The target was an acyl carrier protein from Kroppenstedtia: MTKEKVKQMFIDCFELSMTKDELKDDVALFGPNSPFGLDSMDILKFITIIKDEFQINLGSIRTDTFSTVNQITQTIEEHQGAPAQNS

The starting design was an 87-residue minibinder: SEKKKEAIELLERFIDRLENEGKDELEQLKDISKKSIINILNLIFEGLEKLGLEPKPIEADDKMTLEDIGESFKKQFEKMLEEVKNQ

Structure prediction before any mutation:
Amino acid sequence: MTKEKVKQMFIDCFELSMTKDELKDDVALFGPNSPFGLDSMDILKFITIIKDEFQINLGSIRTDTFSTVNQITQTIEEHQGAPAQNS
Amino acid sequence: SEKKKEAIELLERFIDRLENEGKDELEQLKDISKKSIINILNLIFEGLEKLGLEPKPIEADDKMTLEDIGESFKKQFEKMLEEVKNQ
């Protein structure tokens, strides 16, 4: 669900000619190892799109936080579903 | 020569993006720490190193304004562009 939404948003944002099924969960999305020709300024663009869609505040993030679909999905879920301590 | 042409094109694109879009993009990221933004932008230098350039990453500092960050990266790109063109 979150992962599938992240994939579709990435494809739409950068106007890629592929399907969600073709987008691998662990492929480098940005930088010199990216098969998509996207750089780290494109990372900043995608961050704004993710923040707006999922309504999250990211604060401090690592450089690898947005490196793959898996990392982005985990980051979103941590900010949406981070439980308060059980009481 | 091909690496030189690619480096020039890449640097010109980064400078243009910072001048025309960077202020608006960075403003949308004001809830993200300046250190995180600087560290993400420093990833651009990995691609430039592959083209034979010797960039120096910008020191991460949360006390820089967003305008300072954009200007610091633009100035380094402009310096490297001048150096590549002059060979």

The site centered on a target helix with exposed hydrophobic residues (M41, I43, L44, I47), flanked by acidic D39 and D42 at one end and K51 at the other. Target loops supplied P32 and the stretch from N57 to T63. The binder covered this surface with its first two helices and the loop between them.

All structures and binding outcomes here were computed, not measured. Each mutant was built on the baseline, the best design up to that point, and was dropped unless it improved on it.

## Mutant 1

The binder bearing R17F, I32Y and S33H fell far below the baseline in predicted binding. R17 had formed a salt bridge with target D42, I32 had rested against target L58, and S33 had hydrogen-bonded to target G59 and S60. The new complex was too uncertain to interpret, though phenylalanine cannot supply arginine's charge.

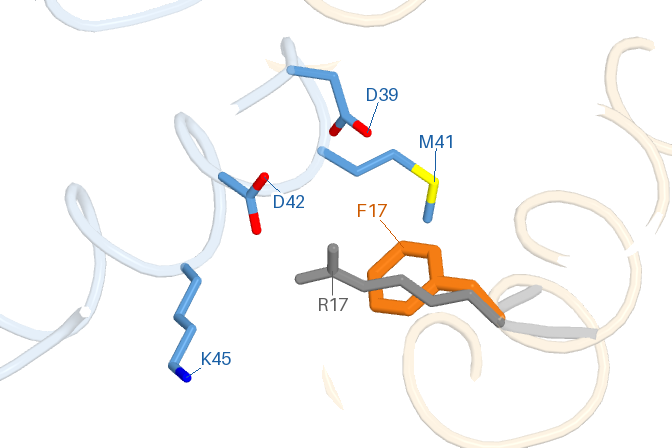
R17F overlaid on the baseline pose near target D39, M41 and D42, with the old side chain gray, the new one orange and target residues blue. Dashes in these pictures mark polar contacts in a single prediction; the text follows the consensus of the predictions, so the two can differ.

## Mutant 2

With D31W, I40T and L41N, the binder was expected to bind far less tightly, and it found no reliable placement. The edits removed D31's salt bridge to target K51 and put polar groups where I40 and L41 had covered target L44. Either change could have been costly.

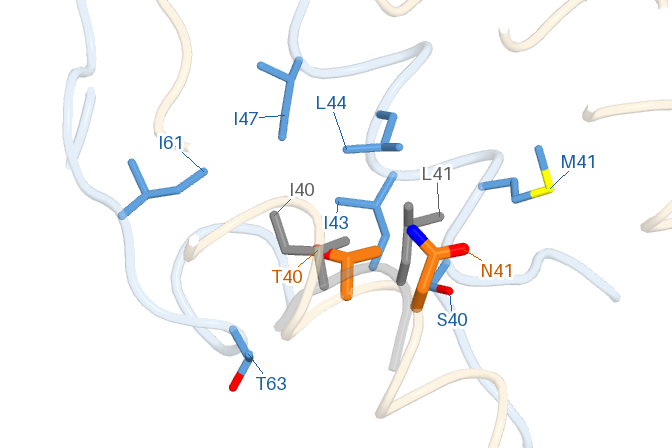
I40T and L41N overlaid on the baseline pose near target I43, L44 and I61.

## Mutant 3

In silico, E2P, N39A, L41F and F73Y lowered affinity. Binder positions 2 and 73 made no lasting target contact, and 39 only grazed target T63. The clearest change was at 41, where phenylalanine leaned on target M41 instead of L44, perhaps a poorer fit.

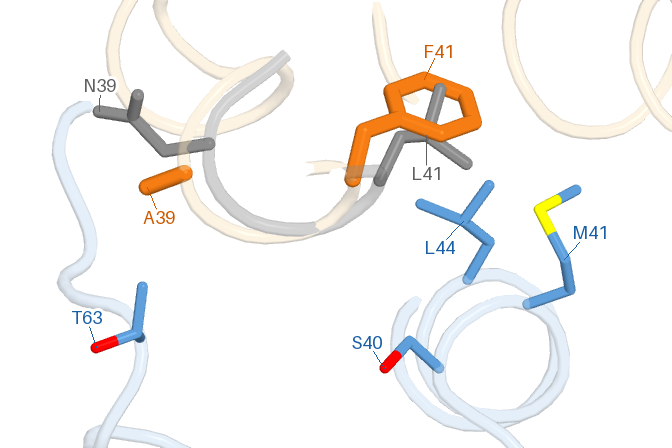
L41F and N39A with target M41, L44 and T63.

## Mutant 4

The E6I, I32L, I44F and K50E variant was predicted to lose much of its affinity. I32 had touched target L58, I44 target S40 and M41, and K50 target P32 and N33. With no trustworthy model of the new complex, the cause stayed open.

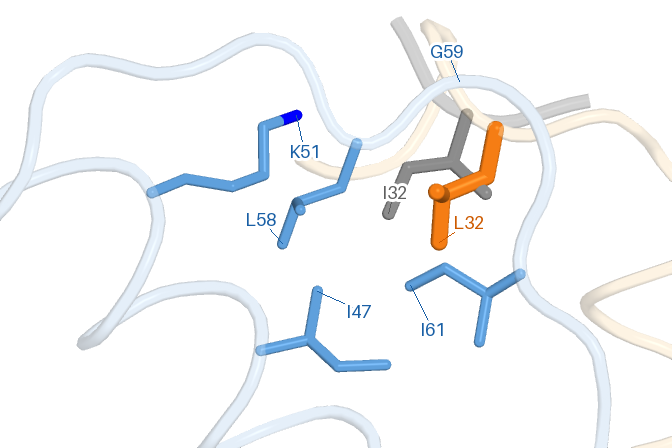
I32L beside target I47, L58 and I61.

## Mutant 5

Predicted binding after E25I, S36D, G47R and S72A was stronger, making this the new baseline. E25 had only brushed target M41, whereas I25 lay against target L44 and K45, plausibly extending the hydrophobic seal. D36 kept serine's hydrogen bond to the target I61 backbone and added one to S60. R47 reached target P32, while A72 stayed off the interface. No edit could be credited alone.

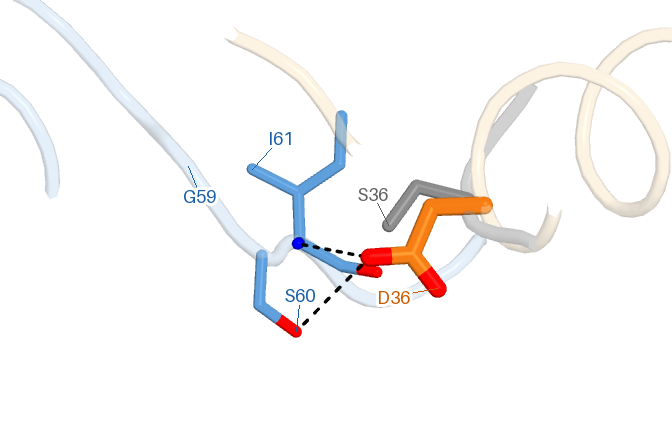
S36D with target G59, S60 and I61.

## Mutant 6

The S33L, I44G and G70I variant looked like a better binder in the model and became the baseline. L33 preserved the backbone hydrogen bond to target G59 and added side-chain contact with S60. I44 had by then only skimmed target D39 and S40, so glycine probably sacrificed little. I70 made no stable target contact.

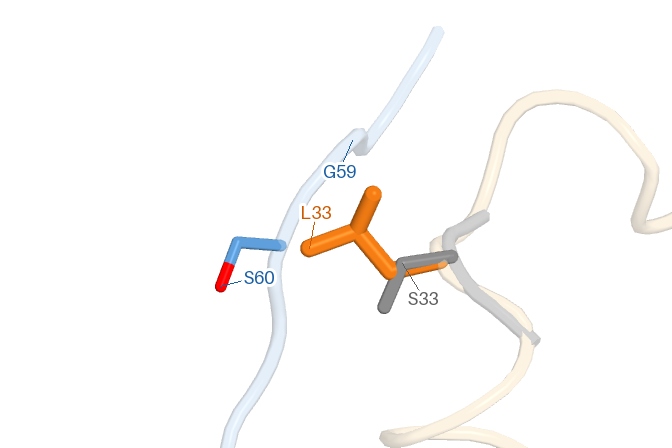
S33L beside target G59 and S60.

## Mutant 7

The binder bearing K23R, I32D, L33S and I58V badly underperformed the baseline in the prediction. D32 abandoned isoleucine's contacts with target L58 and I61 and paired with target K51, while D31 lost its own salt bridge to that lysine. S33 no longer hydrogen-bonded to target G59. The loop seemed to have traded a hydrophobic anchor for a competing charge.

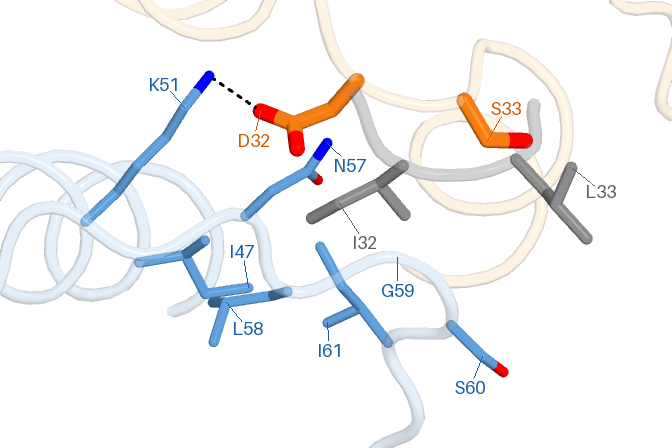
I32D and L33S with target K51, L58, G59 and I61.

## Mutant 8

With R17Y, D36P and E46Q, the binder was expected to bind much more weakly, and its position was unresolved. Tyrosine could not replace R17's salt bridges to target D39 and D42, nor proline D36's hydrogen bonds to target S60 and I61. E46 had touched target P32.

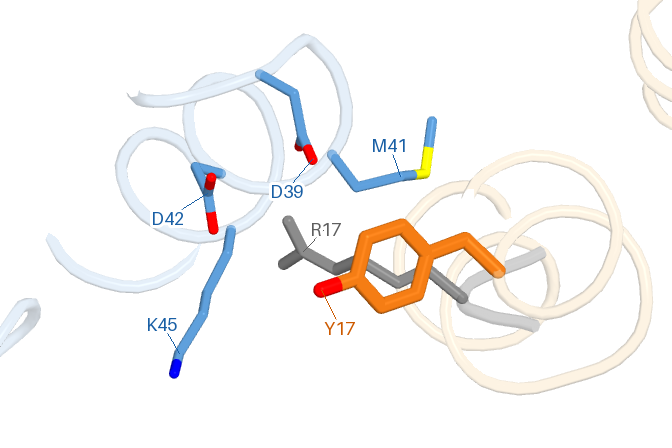
R17Y near target D39, M41 and D42.

## Mutant 9

In silico, L18V, D31K and I32N sharply lowered affinity and left no dependable pose. L18 had contacted target M41. D31 had both paired with target K51 and hydrogen-bonded to the target backbone at L58 and G59. Lysine there would face a like charge, and N32 would offer a polar group to hydrophobic target L58 and I61.

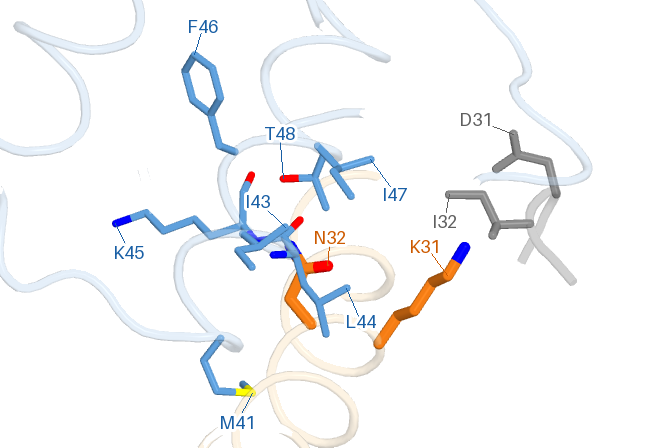
D31K and I32N overlaid on the baseline pose, with target residues from M41 to T48, including L44 and I47.

## Mutant 10

The L29F, I37S and I40M variant was predicted to suffer a large affinity loss, with no settled binding mode. All three original side chains had converged on target L44, with L29 also reaching target I47 and I40 reaching target I43 and I61. Reshaping two and making the third small and polar probably spoiled a close fit.

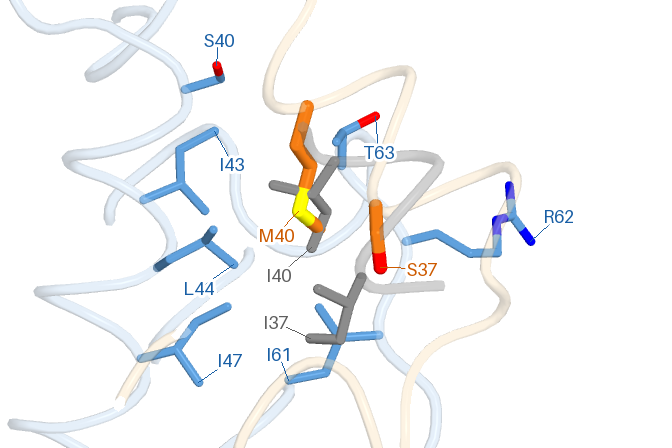
I40M and I37S with target I43, L44 and I61.

## Mutant 11

Computed binding after L29I, D31I and I32A was far weaker, and the model could not place the binder reliably. Isoleucine lacked D31's charge for target K51, alanine offered less to target L58 and I61, and L29I moved a branch point next to the target helix. Staying hydrophobic at 29 and 32 did not save this combination.

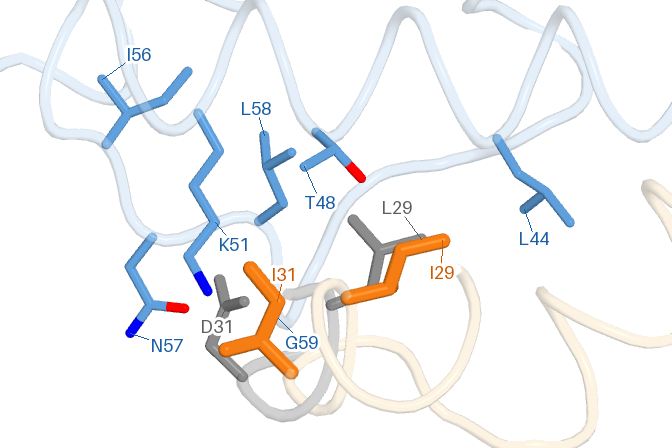
D31I and L29I near target L44, T48, K51 and L58.

## Mutant 12

The D31N, I32L and L41Y variant looked like a far worse binder, and its modelled pose was uncertain. The loop edits were subtle, yet asparagine cannot form a salt bridge with target K51, and leucine presents a different shape to target L58 and I61. Tyrosine also added bulk beside target L44.

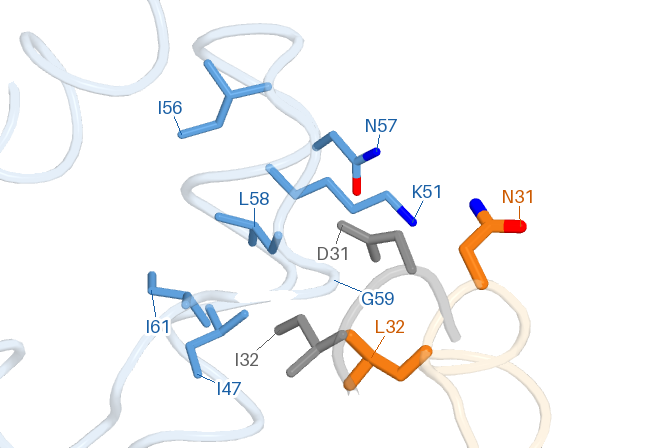
D31N and I32L with target K51, L58, G59 and I61.

## Mutant 13

The binder bearing R17K, D31E and L41A was predicted to trail the baseline by a wide margin, with no clear docking. Both charges survived, suggesting that geometry mattered too: arginine had spanned target D39 and D42, and the short aspartate had fitted between target K51 and the neighboring loop. Reduced cover of target L44 by A41 could equally have been responsible.

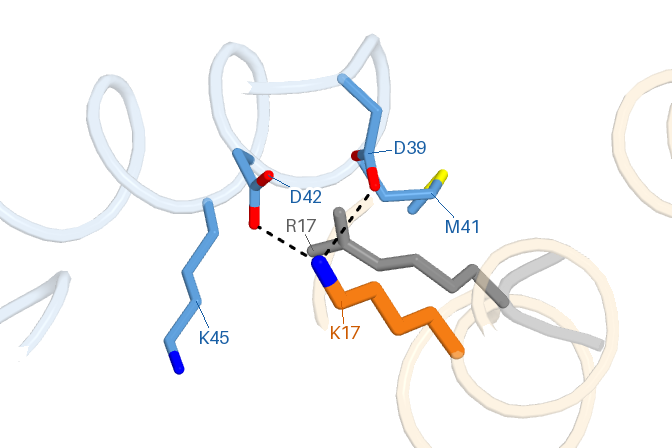
R17K near target D39, M41 and D42.

## Mutant 14

With F14L, K50Q and F77Y, the binder was expected to bind more tightly, and it became the baseline. L14 kept the contact with target D39, Q50 touched target P32 more lightly than lysine had, and Y77 just reached target S40. These small shifts did not explain the gain.

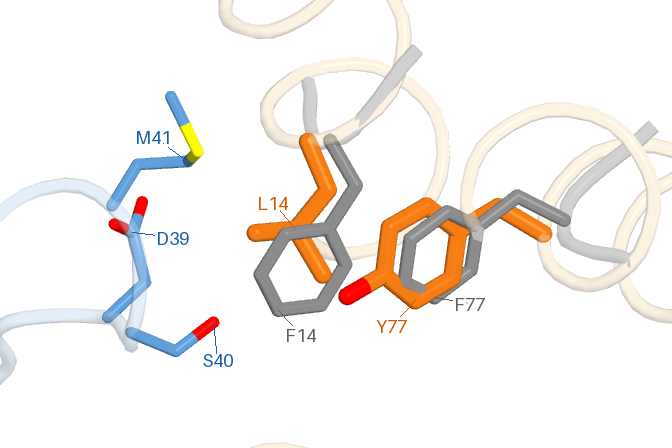
F14L and F77Y with target D39, S40 and M41.

## Mutant 15

In silico, E2P, L11I, G22A and Q28K raised affinity, and all were carried forward. A22 put a methyl group against target M41, which glycine had hardly reached, although binder L18 lost its contact there. K28 stayed against target T48, and binder R17 nestled against target D39. P2 and I11 lay off the interface. Filling space beside the methionine may have helped.

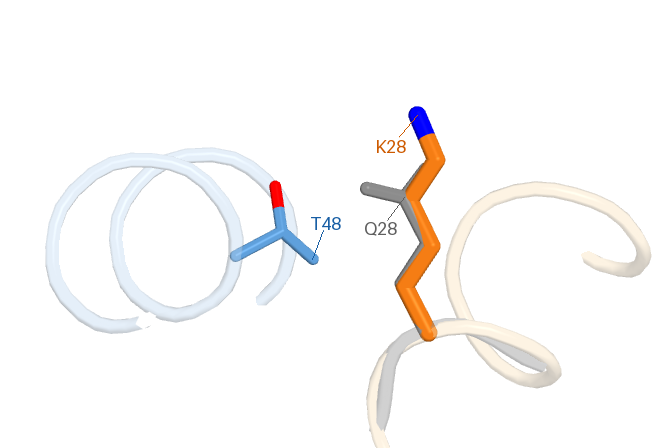
Q28K beside target T48.

## Mutant 16

The L14N, A22V and G44Q variant was predicted to lose affinity. N14 shifted from target D39 to M41, and V22 still touched that methionine. Q44 made new hydrogen bonds to target D39, S40 and M41, while binder R17 sat less snugly against D39. The added bonds may not have repaid the cost of burying polar groups.

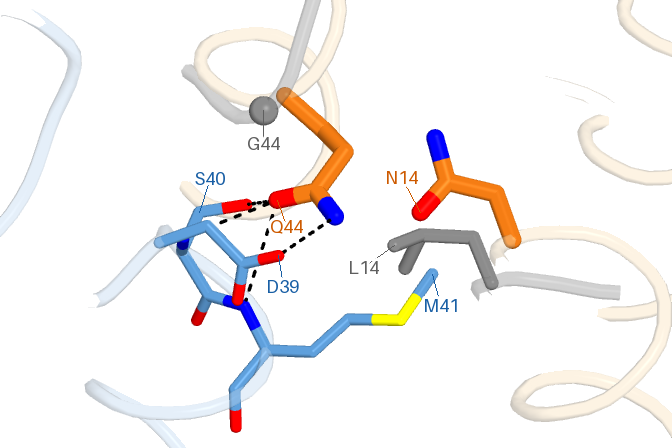
G44Q and L14N with target D39, S40 and M41.

## Mutant 17

Modelled binding after L14F, I40H, L43N and E46D was much weaker. H40 kept isoleucine's neighbors, but placed a polar ring against target I43, L44 and I61. N43 and D46 largely withdrew from target T63 and P32, respectively. The binder loop also loosened, losing the D31 backbone bond to target G59 and the I32 contact with target L58. F14, present in earlier baselines, seemed a less likely cause.

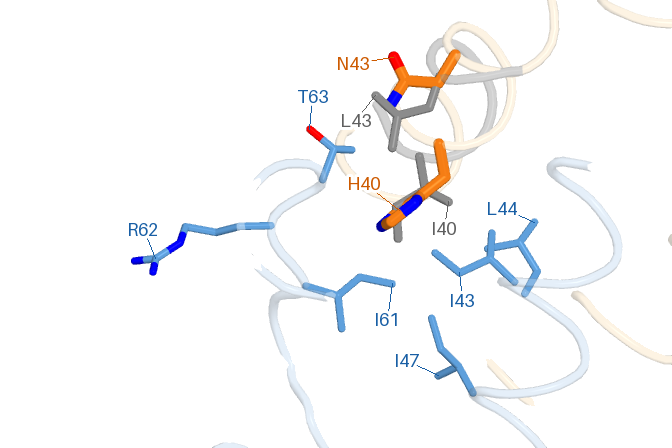
I40H and L43N with target I43, L44, I61 and T63.

## Mutant 18

The L14F, K28E, I32L and L41Q variant looked far worse than the baseline in the prediction, which gave no credible pose. E28 reversed a charge beside target T48, and Q41 brought an amide to target L44. I32L had again accompanied a large loss, though never as the only edit.

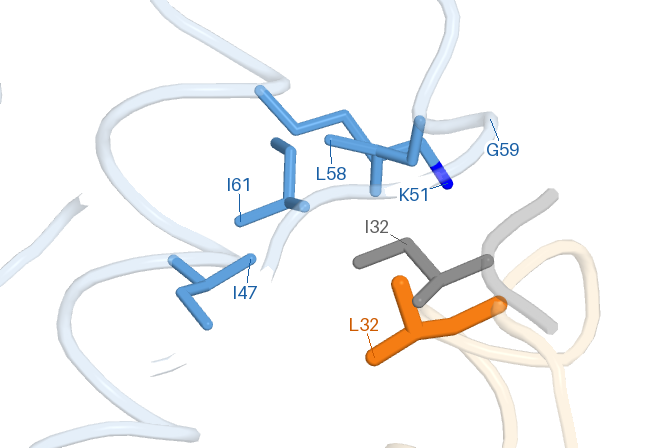
I32L near target I47, L58 and I61.

## What the target wants

The best design was mutant 15, predicted to bind far better than the start through a confidently modelled interface: SPKKKEAIELIERLIDRLENEAKDILEKLKDILKKDIINILNLGFERLEQLGLEPKPIEADDKMTLEDIIEAFKKQYEKMLEEVKNQ

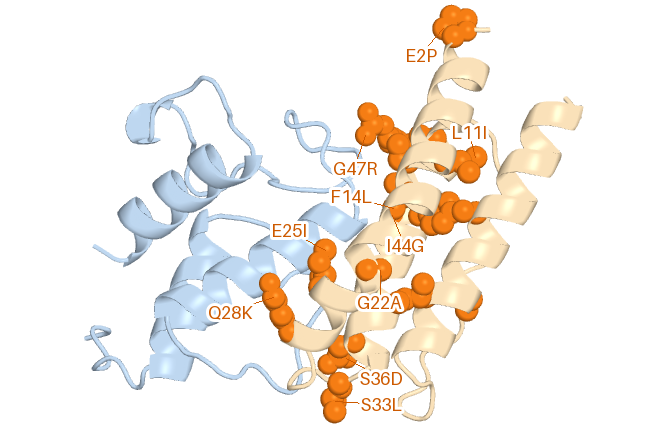
The final complex, with the target pale blue, the binder pale orange and side chains that differ from the start as orange spheres.

The predictions favored an aliphatic cluster around target L44, built from binder I25, L29, I37, I40 and L41, with I32 against target L58 and I61. They also favored arginine at binder position 17 for target D39 and D42, aspartate at 31 for target K51 and the adjacent backbone, and aspartate at 36 for target S60 and I61. Around the edges, the improved designs carried L14, a small A22, L33 and G44.

The predictions disfavored polar or aromatic replacements in the cluster. Every mutant that altered binder position 17, 29, 31, 32 or 40 fared far worse, even with conservative swaps, and extra hydrogen bonds from position 44 brought no net gain. Because edits always came in groups, these preferences remain inferences: preserve the shape and charge of the anchors, and look for gains around them.